# Designing a minibinder for an EthD family reductase

The target, an EthD family reductase from Sphingomonadales: MATISVIYPQGEQAEFDFEYYQSQHLPLLTQRWGPMLAGVEALRGTATPDGREAPYLAIALLRFTSIEALKAATGGEHAAEIFADIPKFTNVRPIVQINEQVPYPARPRGLSA

The starting binder, 64 residues long: NMKKLTKEERKILEEIQDNLEEIYEILERIKGRNPELWTEELEILMDIVFQEAFKVSKRLREDQ

Computed backbone of the complex, before any changes:
């Protein structure tokens, strides 16, 4: 599985319209890229564990069914439309990267806990 | 607080929003195709276009 992370850093002048993001941007993304997506997680930053301002306003994880699906989506006709929608809800240019899952071993356990 | 937009003014701002979006898409495409030729000045231009697109979008949103 290939994942794109889209991270919006906090800043003194940062503005982020979560209503548009939820009601317009995320539906646009899933409508255009839906056949290639395995899942979307969108997270709103609320605070650090010690109660300070969250360093990231929002984080989205876009899971694609394969690296080929990710390449088709980002290199396809809809990528520019999706990224150009961002200024409609925020003045923060996101940090974007491609990720792969880090596997970890499952512990052997019996069927009873 | 800004004065409410007339129908004509709102249409013009929507056209500006669409044009700024297109300019941003062009700059993204240039950067993606020519990373070794991309300059700091082009990156600054791209950011200015992004910020102006946000301001126009915010003005349109607040008028509703």

In the starting complex, the binder's helix 2 lies along target residues Ile86 to Arg93 and reaches the target's Glu15 and Asp17. Its helix 1 rests against the target's Ala80 and Ala84. Every structure and binding outcome here comes from computation, not from measurement. All swaps are in the binder, and each design is made from and compared with the running best, initially the starting binder.

## Helix 2 and the target's loops

What happens when E43S, F50L and R61Y are made together?

Prediction: Binding is greatly reduced, and no reliable pose emerges. The binder gives up salt bridges from Glu43 to target Arg93 and from Arg61 to target Asp17. It also loses Phe50, whose ring covers target Ile86, Pro87 and Asn91 to Arg93. Any of these losses could contribute.

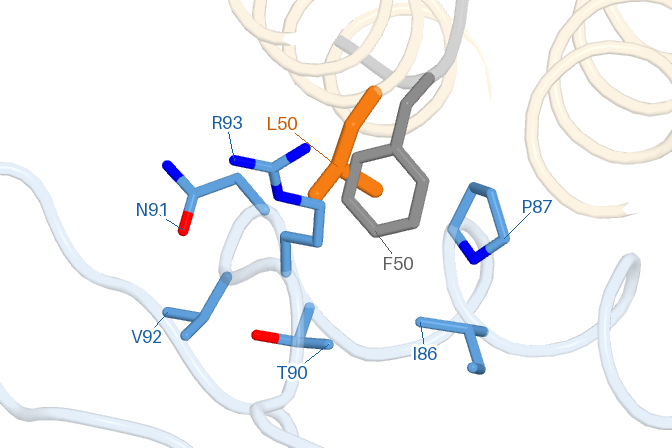
F50L near target Ile86, Pro87 and Thr90 to Arg93, with the old side chain gray, the new one orange and target residues blue. Only one of the repeated predictions is pictured each time, with dashes for its possible hydrogen bonds; the description keeps to bonds found in a majority of the models.

How does F54L fare alone?

Prediction: This is expected to be a much weaker binder, with no dependable pose. Binder Phe54 lies against target Glu15, Pro87, Phe89, Thr90 and Asn91. Leucine is also hydrophobic, so the ring's size and flat shape probably matter here.

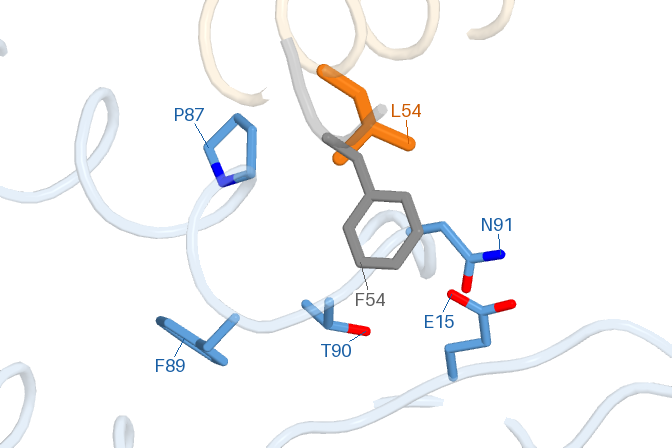
F54L beside target Glu15, Pro87 and Phe89 to Asn91.

What about F54K with R61K?

Prediction: Predicted binding falls sharply, and the binder's placement is uncertain. Lysine preserves the charge at binder position 61 but puts a flexible, charged chain where Phe54 packs. Given F54L, the missing ring is the likelier cause.

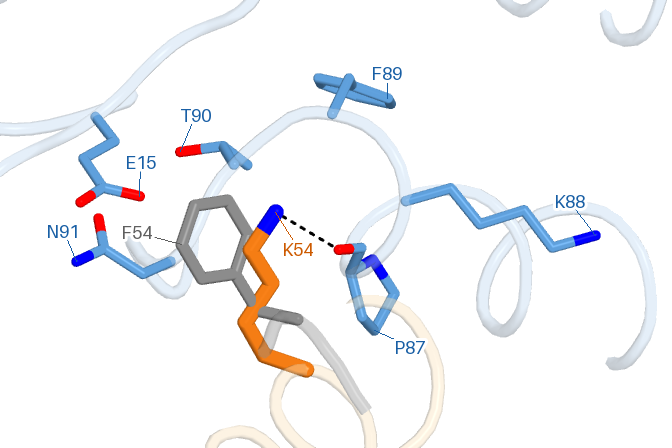
F54K beside target Glu15 and Pro87 to Asn91.

What follows from combining E25D, E43R and R61M?

Prediction: A much weaker binder is expected, again without a trustworthy pose. E25D shortens a side chain resting on target Ala80 and Ala84, and R61M removes the charge paired with target Asp17. E43R turns the partner of target Arg93 positive, making repulsion a plausible but untested explanation.

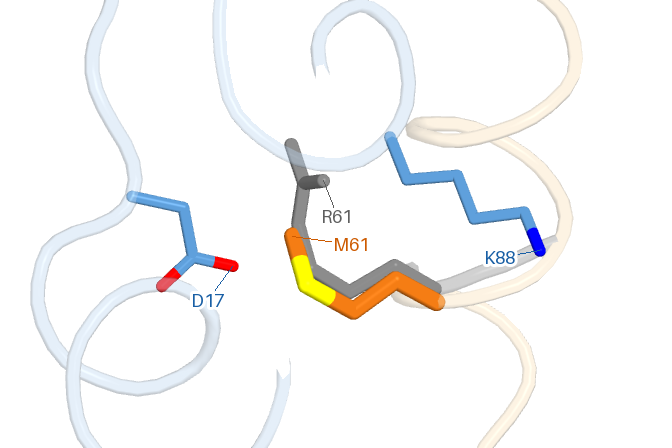
R61M near target Asp17 and Lys88, with the variant laid onto the earlier design's pose.

How does the binder respond to E43A and R61H?

Prediction: Binding is essentially unchanged. Binder Ala43 only grazes target Arg93, and His61 only grazes target Asp17. Both original salt bridges therefore seem dispensable, perhaps because exposed charges interact nearly as well with water.

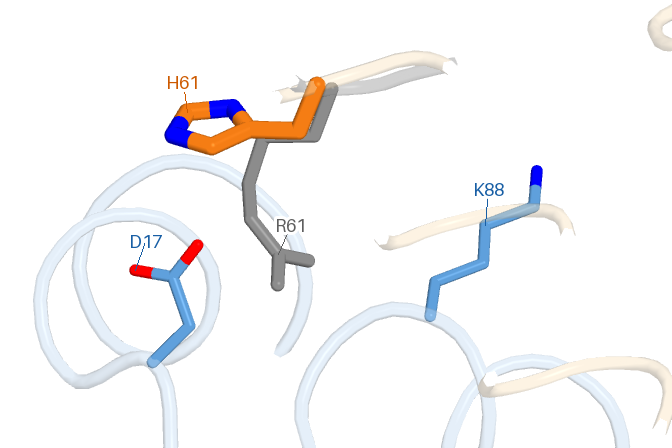
R61H near target Asp17 and Lys88.

What do D47N, F54G and R61V do together?

Prediction: They greatly reduce predicted binding and leave the pose unresolved. D47N neutralizes another partner of target Arg93, and R61V removes the pairing with target Asp17. F54G strips away the ring and introduces a poor helix former, making it the leading suspect.

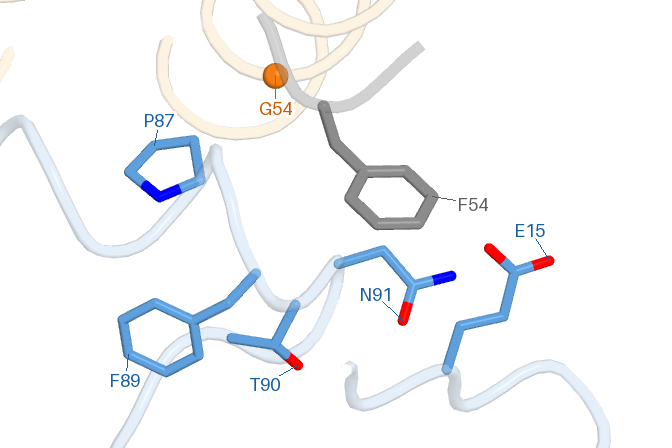
F54G beside target Glu15, Pro87 and Phe89 to Asn91.

How does F54K fare alongside Q17D and W38M?

Prediction: The design is expected to be a weaker binder, and no pose is convincing. Beforehand, binder Gln17 just brushes target Lys88, and Trp38, in a binder loop, has no lasting target contact. Losing Phe54 again offers the simplest explanation.

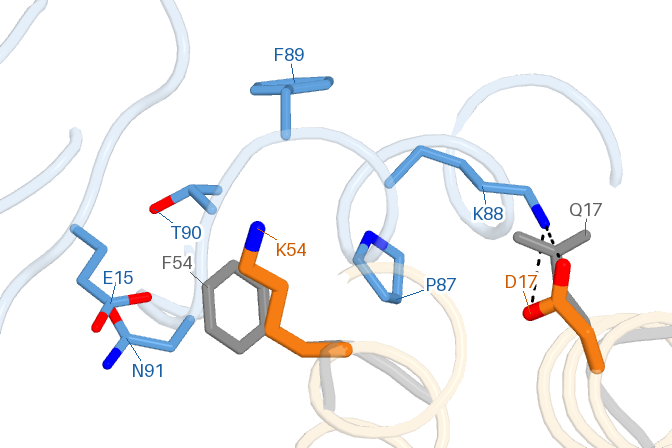
F54K and Q17D with target Glu15 and Pro87 to Asn91.

## Around target Ala84, Lys88 and Arg93

What is the effect of I16L, Q17R and E21T?

Prediction: Predicted binding stays about the same. Binder position 16 has no consistent target contact before or after, and Arg17 loses glutamine's faint touch on target Lys88. Thr21 rests on target Ala84 as glutamate did, so little changes at the interface.

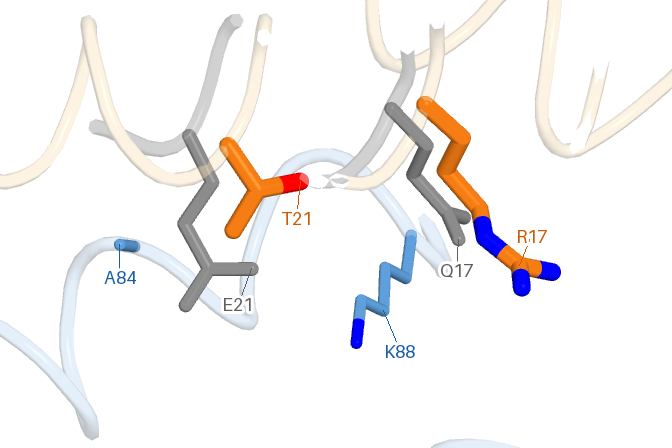
E21T and Q17R near target Ala84 and Lys88.

What if E43N, F50M and S57L are combined?

Prediction: Binding holds roughly level. Binder Asn43 replaces the salt bridge to target Arg93 with hydrogen bonds, Met50 covers the same patch as phenylalanine, and Leu57 still meets target Lys88. Target Pro87 gains binder Tyr24 as a contact but loses Ala53 and Phe54, while binder Glu21 leaves target Ala84. These changes may offset one another.

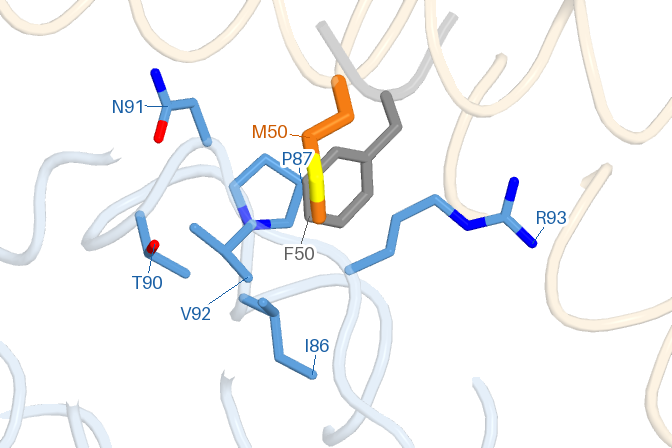
F50M beside target Ile86, Pro87 and Thr90 to Arg93.

What does R61A do on its own?

Prediction: Predicted binding is about unchanged. Alanine gives up both the salt bridge to target Asp17 and a hydrogen bond to the backbone of target Lys88. This suggests that the earlier declines involving binder position 61 owe more to the accompanying swaps.

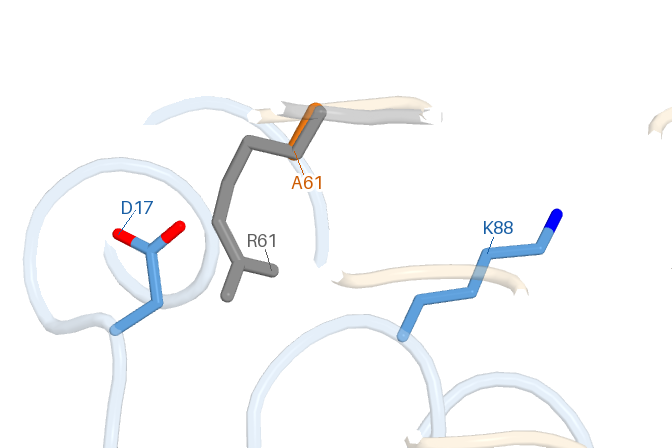
R61A near target Asp17 and Lys88.

## The target's helical face and Pro87

How does Y24A affect the complex?

Prediction: Predicted binding is improved, and this design becomes the running best. Binder Tyr24 hardly reaches target Arg93, whereas Ala24 sits against target Ala84. Binder Arg33 also gains hydrogen bonds to the backbone of target Gly75 and Gly76. The smaller side chain may let helix 1 settle differently.

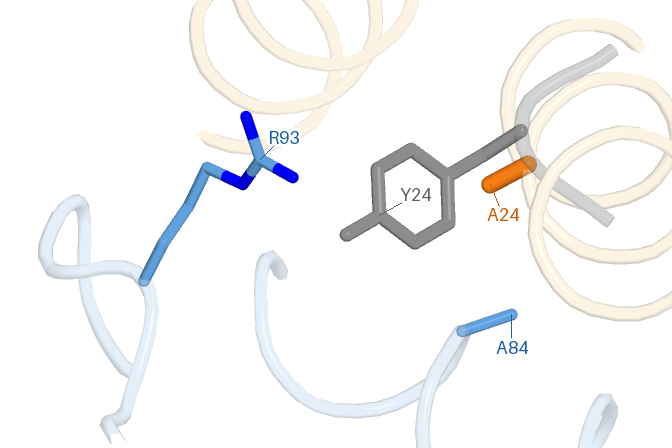
Y24A with target Ala84 and Arg93.

With Ala24 in place, what do E25R and F50M do?

Prediction: A weaker binder is expected. Binder Arg25 keeps glutamate's contacts with target Ala80 and Glu81 but loses Ala84. Met50 gains target Phe83 while leaving Asn91 and Val92, and binder Ser57 leaves target Lys88. Since an earlier design tolerates Met50, the cause could be Arg25 or the altered surroundings.

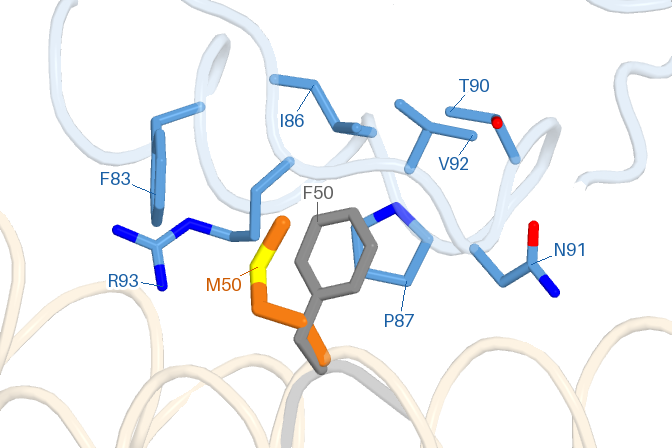
F50M beside target Phe83, Ile86, Pro87 and Thr90 to Arg93.

What comes of E28W, A53I and F54W together?

Prediction: This is expected to be a stronger binder, and all three swaps enter the running best. Binder Trp28 adds target Ala84 to glutamate's contacts with Ala80 and Phe83, and its ring suits that nonpolar surface. Ile53 extends alanine's contact with target Pro87 to Lys88. Trp54 keeps most of phenylalanine's neighbours, trading packing on target Pro87 for a backbone-to-backbone hydrogen bond. Greater hydrophobic burial is a plausible shared reason.

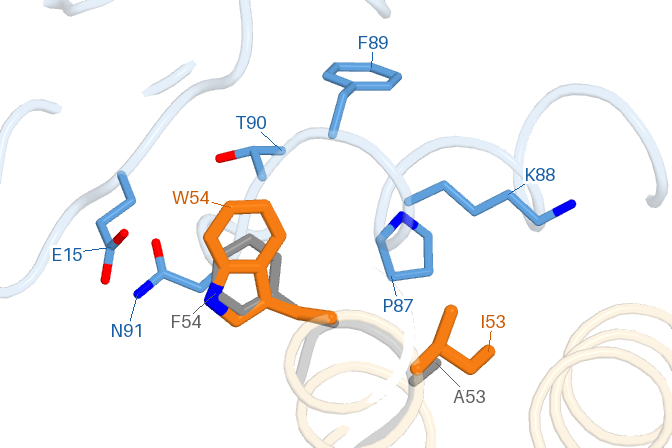
F54W and A53I with target Glu15 and Pro87 to Asn91.

What happens when W54F restores the original ring?

Prediction: Binding is little changed, so the running best keeps Trp54. Binder Phe54 makes the same contacts, including the backbone hydrogen bond to target Pro87. Either ring appears to serve, which points to E28W, A53I or both as the source of the preceding gain.

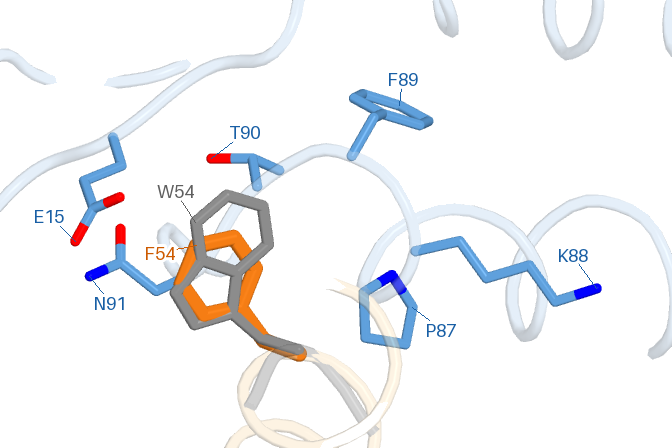
W54F beside target Glu15 and Pro87 to Asn91.

How do E21T and A24Y fare as a pair?

Prediction: Predicted binding improves, and both swaps join the running best. Binder Glu21 forms a salt bridge with target Lys88 but also lies near the negative Asp85. Neutral Thr21 packs against Lys88 and may relieve that repulsion. Tyr24 rests on target Ala84, as alanine did, while binder Glu25 gains target Ala84 and Arg29 gains Ala80. Neither swap is isolated here, but tyrosine's return suggests that the best choice at position 24 depends on its neighbours.

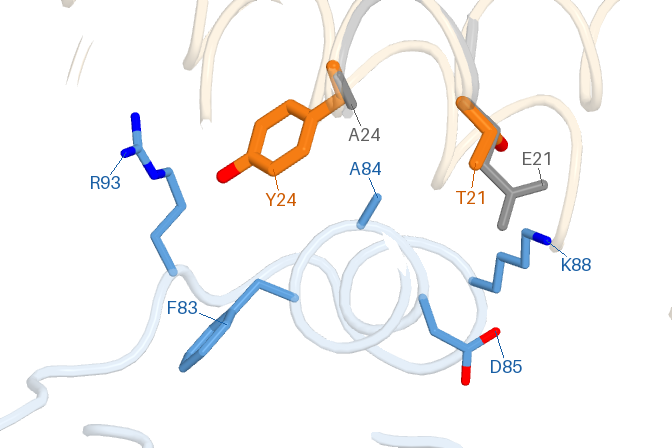
E21T and A24Y with target Phe83 to Asp85, Lys88 and Arg93.

## The rim of the interface

What is the result of Y24Q, R29H and R61Y?

Prediction: Predicted binding is greatly reduced. Binder Gln24 still contacts target Ala84, but His29 scarcely reaches the Ala80 that arginine packs against. Tyr61 drops the salt bridge and only skims target Asp17 and Glu19. Thinner packing along helix 1 may contribute, though the swaps cannot be separated.

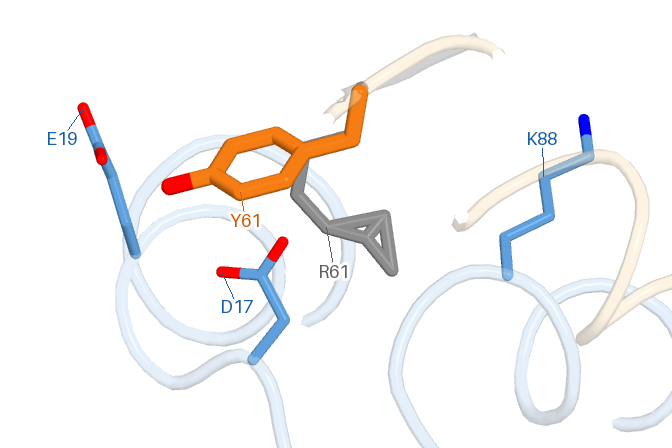
R61Y near target Asp17, Glu19 and Lys88.

What does E25W do alone?

Prediction: It is expected to make a much weaker binder. Binder Trp25 retains glutamate's contacts with target Ala80, Glu81 and Ala84 and adds a hydrogen bond to the Ala80 backbone. These contacts do not explain the decline.

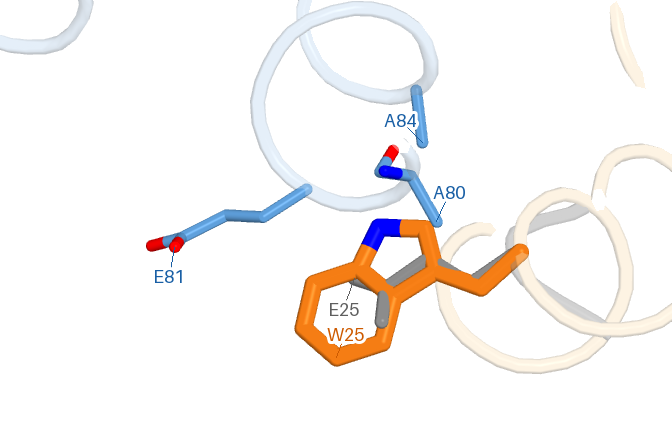
E25W beside target Ala80, Glu81 and Ala84.

What about S57A?

Prediction: There is no clear change in predicted binding, and Ser57 stays. Binder Ala57 packs against target Lys88 as serine does, so the hydroxyl seems unnecessary.

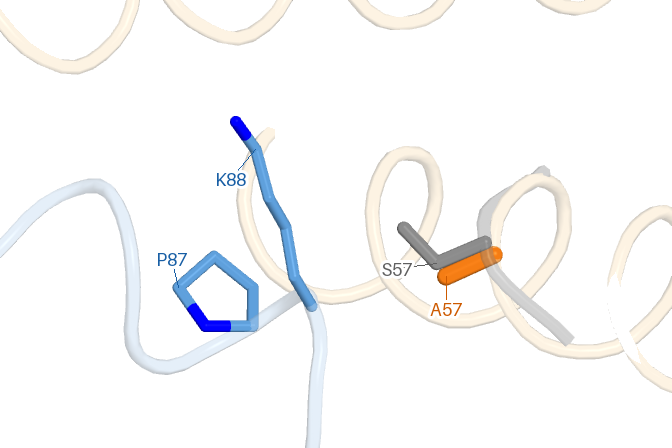
S57A near target Pro87 and Lys88.

How does the design fare with Q51E and R61H?

Prediction: A far weaker binder is expected, and the pose shifts. Binder Glu51 trades glutamine's hydrogen bond to the target Asn91 backbone for a salt bridge with Arg93. His61 moves from target Asp17 to Glu15, Thr90 and Asn91, while binder Glu25 leaves target Ala84 and Arg29 leaves Ala80. Glutamate cannot donate that hydrogen bond, and His61 is tolerated earlier, so Q51E is the likelier cause, though unproven.

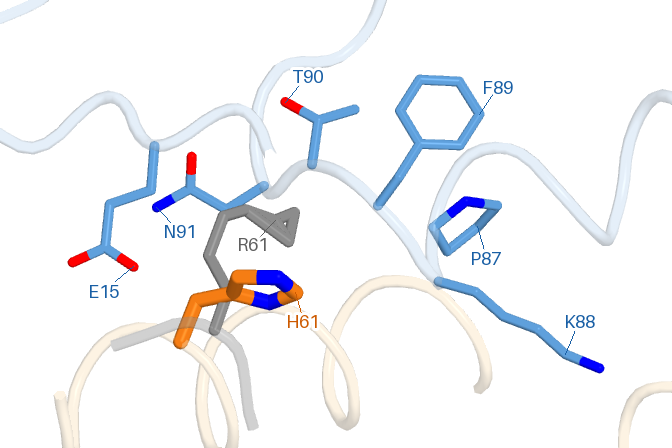
R61H with target Glu15 and Pro87 to Asn91, the old binder laid onto the new pose.

## What this target wants

The best design overall carries E21T, E28W, A53I and F54W: NMKKLTKEERKILEEIQDNLTEIYEILWRIKGRNPELWTEELEILMDIVFQEIWKVSKRLREDQ

It is expected to be a much stronger binder than the start, and its interface is modelled with confidence.

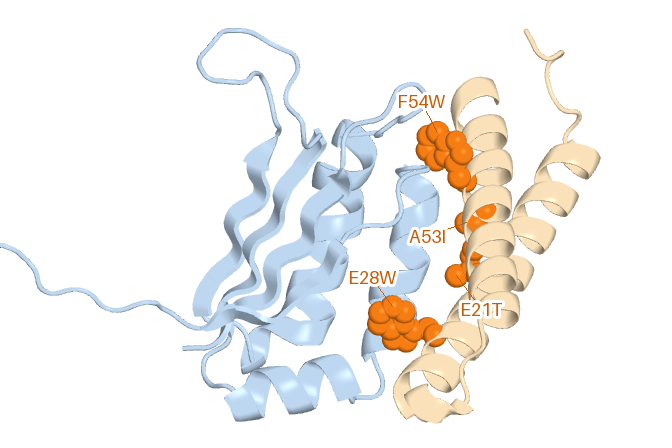
The whole final complex, with the target pale blue, the binder pale orange and side chains that differ from the start shown as orange spheres.

On binder helix 2, the predictions favor an aromatic ring at position 54, either phenylalanine or tryptophan, against target Glu15 and Phe89 to Asn91. They favor a large hydrophobic side chain at 50, with phenylalanine the safest choice, and keeping Gln51 for its hydrogen bond to the target Asn91 backbone.

They also favor nonpolar bulk from binder Trp28, over target Ala79, Ala80 and Phe83, and Ile53, over target Pro87, although these are tested only together. Neutral Thr21 paired with Tyr24 suits the surface around target Ala84 and Lys88. Binder positions 43, 57 and 61 are more forgiving, at least in the designs where they are tolerably varied, and the salt bridges at 43 and 61 appear optional in the starting binder.

The predictions argue against leucine, lysine or glycine at binder position 54 and tryptophan at 25. With less certainty, they also disfavor arginine at 25 or 43 and glutamate at 51.